The target is a type II toxin-antitoxin system VapC family toxin from Brevundimonas.

Target sequence: MTGYVIDASVFIAGLVEEDQTQTARALLIDAEVSGAVAPGHVLLEVMNGLLMKERRGFIDRAYREEALNRFLGYGLRLDTARQPGAAHRRTMDLADRHGLTVYDAAYLELAQREGLVLGSLDKALRRAALALGVDIAPR

Starting nanobody (VHH), numbered sequentially along the chain: DVQLVESGGGLVQPGGSLRLSCAASESILNFFFMAWYRQGPGEQRELVAVIFNDGSTNYADSVKGRFTISRDNAKNMVYLLMSNLRPEDTAVYYCNRSKNGPWGQGTQVTVSS

Predicted structure:
């Protein structure tokens, strides 16, 4: 199986100019080609990240709305419509074991379950992935 | 749904040039990027060139230095200027914002003596 699990940190870096923007965009191009997937809550996390960028003065309202439209047009498959069960228990276990929020751990559970590379700029999530033998991007 | 219409293809000699156009039905500023893809005979569709809303670009190695992607935000147009064309550039060229579609009809480029 090929492709990436992409978290909100990568999307935000690709959408809002910062030091990691070029690296994030390269990953997002690769993921568009090979396959990009995320848990459904990525939508809310990206929306919140863009809102916070505006509130902190990094972008204005018009830029925020354009960035949101760009995100919504990205070819991302959402991992949704799951019955409560083993995947949710694995997510809780990963969160507990690695000191992650359940929201972050869901990316890791998905990457592990599907055998995909985890695309993230979040240091704690990247450390957890490496501890589990889940490949990460960018390196 | 965004409608994308490609044009500007044709028959050209090796070493020749063509400029492809892509007309979008809504503002291209709403897209993460716009891209040109191509599909040769019996091949899978491949990414050729990418342009972001800030004008930054990315190219497949096979076309670097020969192809130039550009855009006109006011006209909702994306262009691909192809120079020093080679027979292996023969393909149907498509523009899109996502490889997952929907795809237009594309525009045929044929590089032949």

All structures and effects on binding here are computed estimates, untested by experiment.

Round 1 pairs p.Phe32Leu in CDR1 with p.Phe52Asp in CDR2. In a word, the prediction is worse. Binder Phe32 starts among target Gly14, Leu15, Leu28, Arg70 and Tyr74, while Phe52 rests against target Arg25 and Ile29. The variant has no reliable modelled position. Shrinking one hydrophobic side chain and charging the other could each be costly. The start remains the working design.

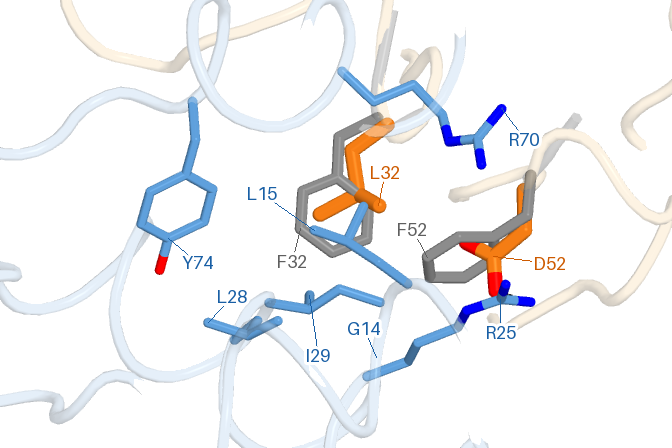
Edits p.Phe32Leu and p.Phe52Asp, with old side chains gray, new ones orange, and target residues including Leu15, Arg25, Ile29 and Tyr74 blue. These views use one predicted model apiece and draw its polar contacts as dashes; the text follows the consensus of the predictions, so the two can differ.

Round 2 introduces p.Phe32His into the working design, and predicted binding declines. The binder can no longer be placed with confidence. Histidine keeps a ring, but a smaller, more polar one, which probably suits the target's Leu15 and Leu28 poorly. Phe32 stays.

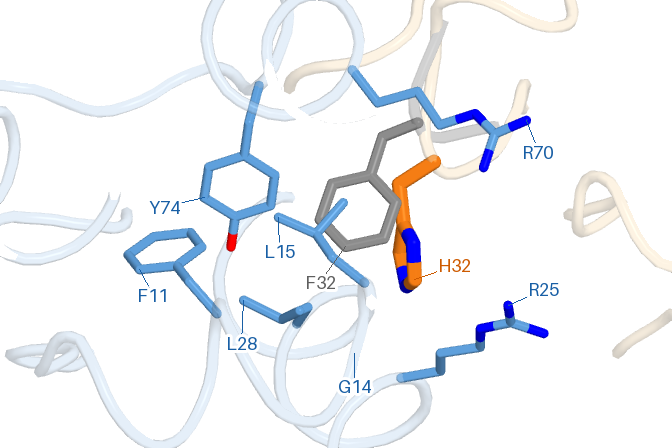
Edit p.Phe32His with target Gly14, Leu15, Leu28, Arg70 and Tyr74.

In round 3, the binder bearing p.Phe52Trp is predicted to stick far better than the working design. Trp52 meets the same target residues, Arg25 and Ile29, and its larger ring plausibly covers them more fully. Elsewhere, binder Phe33 gains contact with target Tyr74, and framework Tyr37 forms a hydrogen bond to target Glu32 as binder Ser98 loses its own. The edit is carried forward.

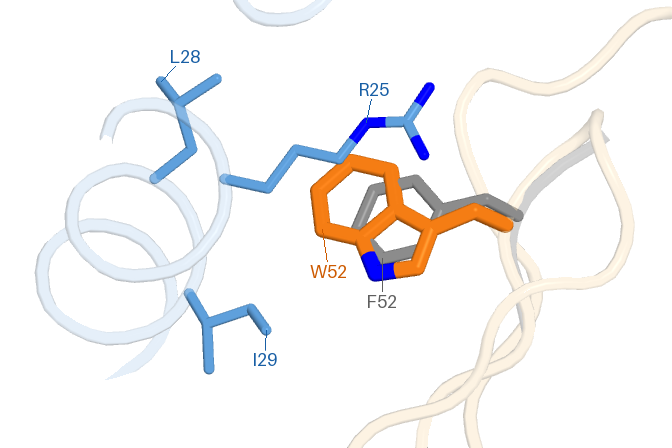
Edit p.Phe52Trp with target Arg25, Leu28 and Ile29.

Round 4 combines p.Ser56Val in CDR2 with p.Lys99Arg in CDR3. This mutant is expected to bind more avidly than the working design. Binder position 56 trades a hydrogen bond to target Arg25 for glancing contact with Gln22 and Arg25. Arg99 repeats the lysine's packing and backbone hydrogen bonds with target Glu32 and Val33. These contacts do not explain the gain. Both edits are kept.

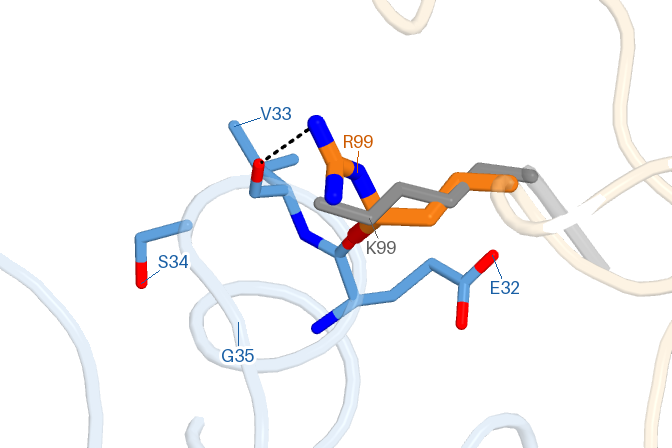
Edit p.Lys99Arg with target Glu32, Val33, Ser34 and Gly35.

Round 5 tries p.Asn58Phe in CDR2, and the one-word summary of the prediction is neutral. The ring lies against target Ile29, as the asparagine does, while binder Arg99 loses a hydrogen bond to the backbone of target Glu32. Extra hydrophobic surface here brings no evident benefit alone, and the edit is set aside.

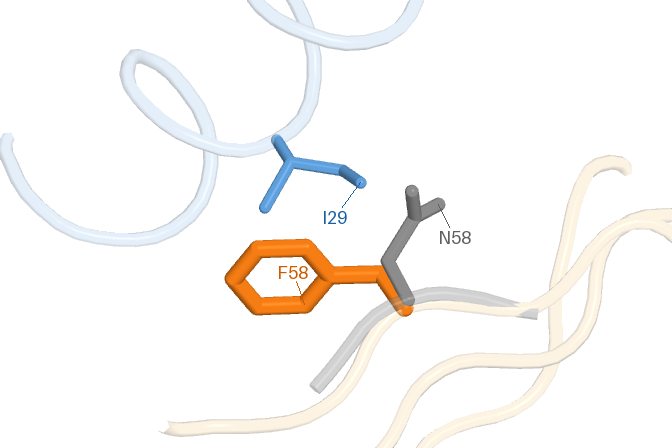
Edit p.Asn58Phe with target Ile29.

When round 6 brings p.Asn30Leu in CDR1 and p.Asn53Arg in CDR2 into the working design, predicted binding falls sharply. Both asparagines touch target Arg70, Asn30 only faintly, and the variant finds no dependable placement. A new arginine beside Arg70 may be repelled, though the leucine's share is unknown. Neither edit is kept.

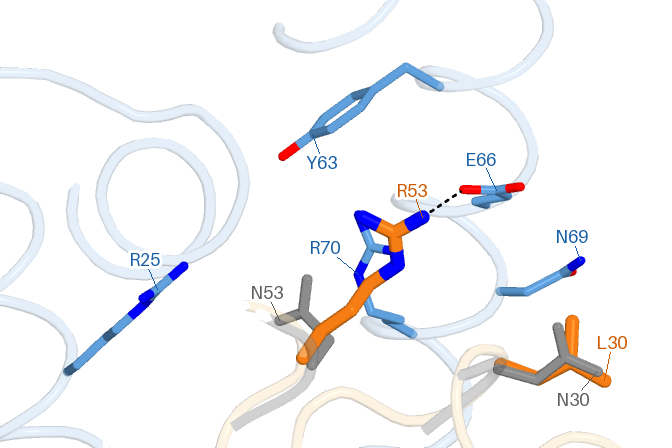
Edits p.Asn30Leu and p.Asn53Arg with target Arg25, Glu66, Asn69 and Arg70.

In round 7, the binder bearing the reversion p.Arg99Lys is predicted to stick about as well as the working design. Lysine keeps the contacts with target Glu32 and Val33, apart from a hydrogen bond to the Glu32 backbone. The two residues look interchangeable, which points to Val56 as the likelier source of the round 4 gain. Arg99 stays.

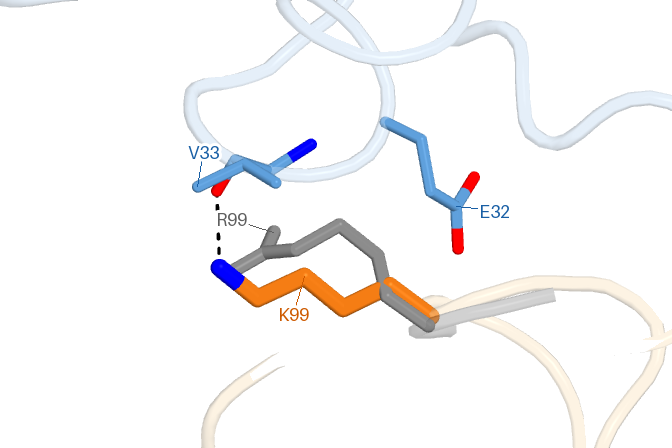
Edit p.Arg99Lys with target Glu32 and Val33.

Round 8 joins p.Phe32Val to p.Arg97Gln in CDR3. The mutant is expected to bind far less avidly than the working design, and its position on the target is uncertain. Binder Arg97 only grazes target Gly73, whereas Phe32 occupies a broad hydrophobic site that valine may be too short to fill. That makes Val32 the stronger suspect, without isolating it. Both edits are dropped.

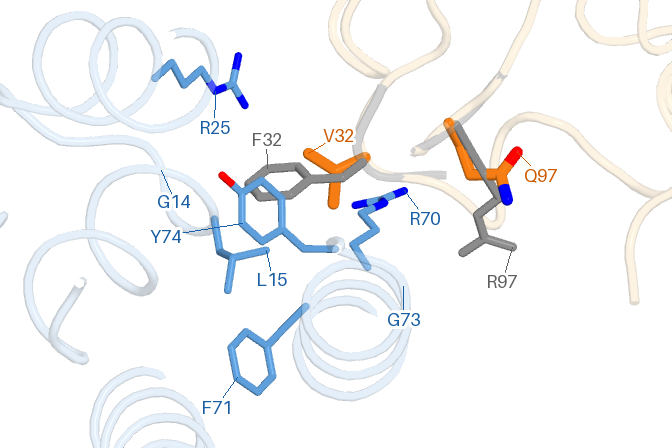
Edits p.Phe32Val and p.Arg97Gln, laid onto the earlier design's pose, with target Leu15, Arg70, Gly73 and Tyr74.

Round 9 makes p.Trp52Phe and p.Asn53Ser. Put in a word, the computed result is worse. Phe52 still meets target Arg25 and Ile29, Ser53 adds a hydrogen bond to target Arg70, and binder Val50 reaches Ile29. However, binder Tyr37 loses its bond to target Glu32. This partly mirrors round 3, so the smaller ring may be responsible. The working design stands.

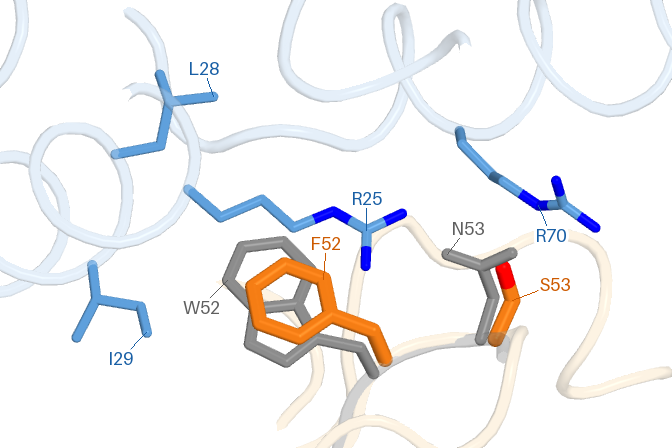
Edits p.Trp52Phe and p.Asn53Ser with target Arg25, Leu28, Ile29 and Arg70.

Round 10 puts p.Asp54Ile into CDR2 of the working design, and predicted binding drops steeply. Asp54 forms a salt bridge with target Arg25, the residue that binder Trp52 also leans on. Isoleucine cannot pair with that charge, a likely reason that no convincing complex emerges. Asp54 stays.

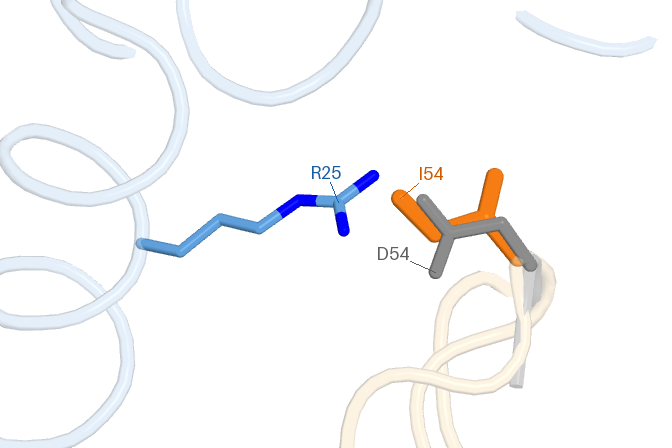
Edit p.Asp54Ile, laid onto the earlier design's pose, with target Arg25.

In round 11, the binder carrying p.Phe32Leu and p.Trp52Phe is predicted to hold on about as well as the working design. Leu32 only brushes target Gly14, Leu15, Arg25, Leu28 and Arg70. Phe52 keeps target Arg25 and Ile29, and binder Val50 gains Ile29. Given rounds 3 and 9, the contacts do not explain this tolerance, but it casts suspicion on Asp52 in round 1. The pair is not adopted.

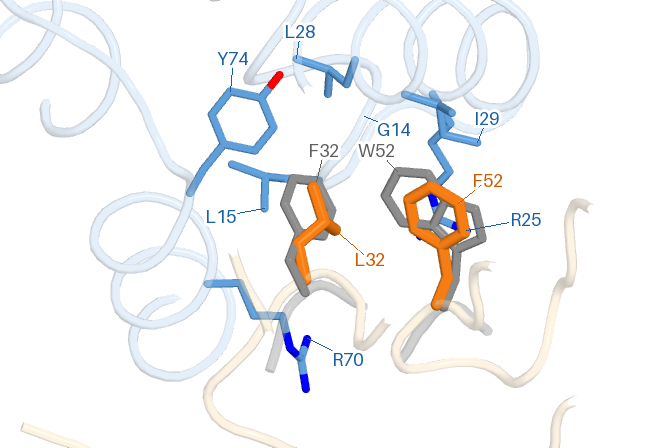
Edits p.Phe32Leu and p.Trp52Phe with target Leu15, Arg25, Leu28, Ile29 and Arg70.

Round 12 tests p.Phe31Tyr in CDR1, a mutant expected to bind much as the working design does. Either ring merely skims target Arg70, so the hydroxyl apparently has little to engage. Binder Asp54 also comes near the like charge of target Glu17, without evident cost. Phe31 stays.

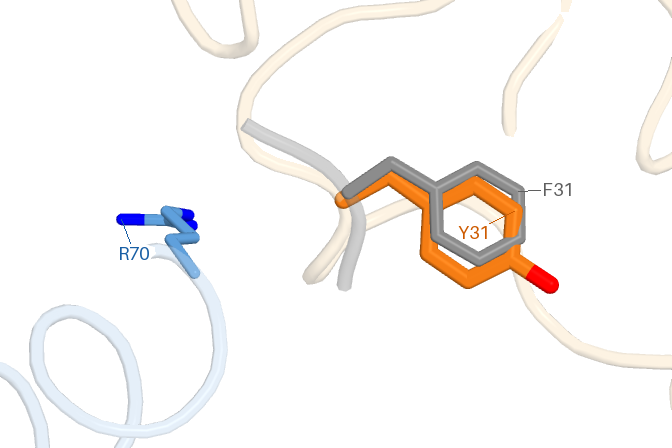
Edit p.Phe31Tyr with target Arg70.

Round 13 is p.Trp52Leu, and the short verdict on predicted binding is far worse. Tryptophan's contacts with target Arg25 and Ile29 give way to a complex that cannot be modelled reliably. Hydrophobicity alone seems insufficient: a flat aromatic face probably lies along the arginine better than a branched chain can. Trp52 stays.

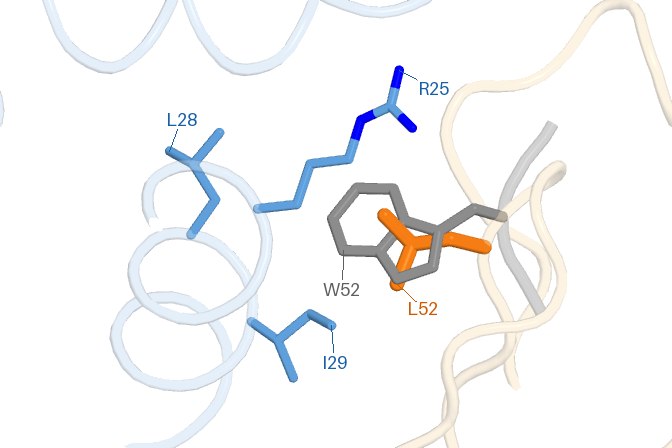
Edit p.Trp52Leu with target Arg25, Leu28 and Ile29.

When round 14 adds p.Asn58Phe and the CDR3 edit p.Gly101Ala to the working design, predicted binding improves. Phe58 keeps the contact with target Ile29, binder Val50 joins it there, and Trp52 extends to target Leu28. Position 101 has no consistent target contact before or after. Since Phe58 alone is neutral in round 5, the gain seems to need Ala101, alone or in combination, perhaps because it stiffens the loop. Both edits are carried forward.

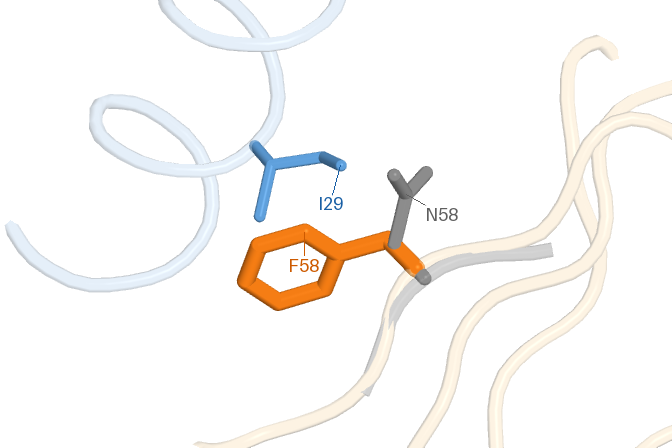
Edit p.Asn58Phe with target Ile29.

In round 15, the binder bearing p.Phe32Tyr and p.Phe58Tyr is predicted to stick about as well as the working design. Tyr32 hydrogen-bonds to the backbone of target Phe11 and gains packing with Phe11 and Phe71, but loses Arg70. Tyr58 remains against target Ile29. Binder Ser98 picks up target Tyr74, and Arg99 picks up target Gly35. The cost of burying a hydroxyl may offset these additions. Neither edit is kept.

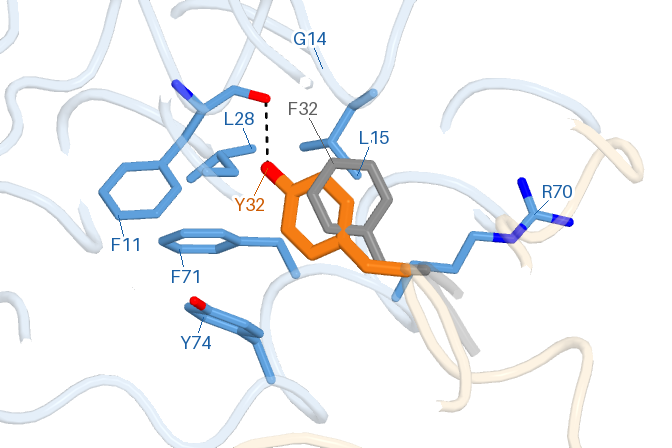
Edit p.Phe32Tyr with target Phe11, Leu15, Leu28, Phe71 and Tyr74.

Round 16 couples p.Trp52Ser with p.Asn100Gln in CDR3. The mutant is expected to bind far less avidly than the working design. Beforehand, Trp52 spans target Arg25, Leu28 and Ile29, and Asn100 touches target Gly75. Afterwards, no trustworthy arrangement appears. Losing the ring is the likelier cause, in line with round 13, though Gln100 may contribute. Both edits are dropped.

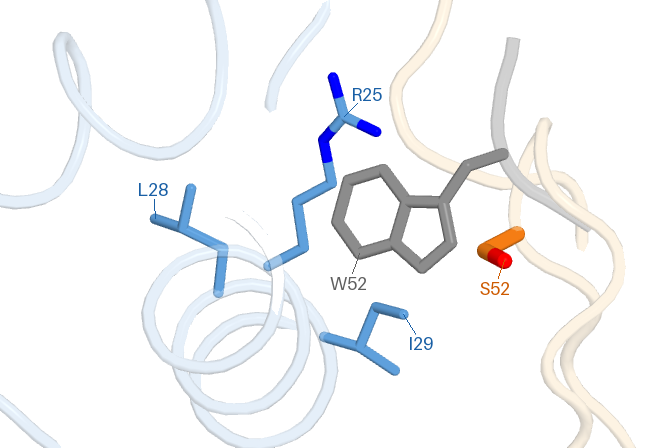
Edit p.Trp52Ser with target Arg25, Leu28 and Ile29.

Round 17 makes p.Arg99Lys and p.Asn100Ser, and the word for the prediction is neutral. Lys99 again gives up a hydrogen bond to the backbone of target Glu32 while keeping the other links to Glu32 and Val33. The shorter Ser100 scarcely reaches target Gly75, suggesting that this contact matters little. The working design is unchanged.

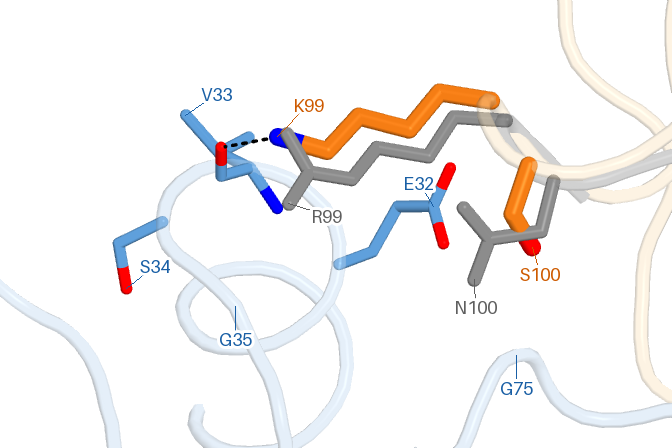
Edits p.Arg99Lys and p.Asn100Ser with target Glu32, Val33 and Gly75.

The best design overall comes from round 14 and carries p.Phe52Trp, p.Ser56Val, p.Asn58Phe, p.Lys99Arg and p.Gly101Ala. It is predicted to bind far better than the start, with a confidently modelled interface.

Final sequence: DVQLVESGGGLVQPGGSLRLSCAASESILNFFFMAWYRQGPGEQRELVAVIWNDGVTFYADSVKGRFTISRDNAKNMVYLLMSNLRPEDTAVYYCNRSRNAPWGQGTQVTVSS

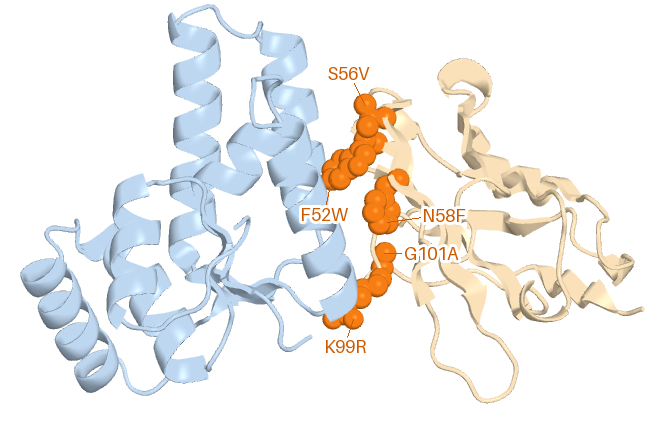
The final complex, with the target pale blue, the binder pale orange and side chains that differ from the start as orange spheres.

The predictions favor a binder that covers the target's helical patch of Arg25, Leu28 and Ile29 with an aromatic residue at 52, preferably tryptophan, and pairs Arg25 with aspartate at 54. At binder position 32 they favor a sizeable hydrophobic side chain facing target Leu15, Leu28 and Tyr74: phenylalanine serves, and tyrosine and leucine are each tolerated in one combination. Arginine or lysine at 99 suits target Glu32 and Val33, with support at Glu32 from binder Phe33 and Tyr37. Binder Val56, and Phe58 together with Ala101, are also favored, for less clear reasons.

The predictions argue against a nonaromatic residue at 52, histidine at 32 and isoleucine at 54. Valine at 32 and arginine at 53, beside target Arg70, also look risky, although each is seen only alongside another edit.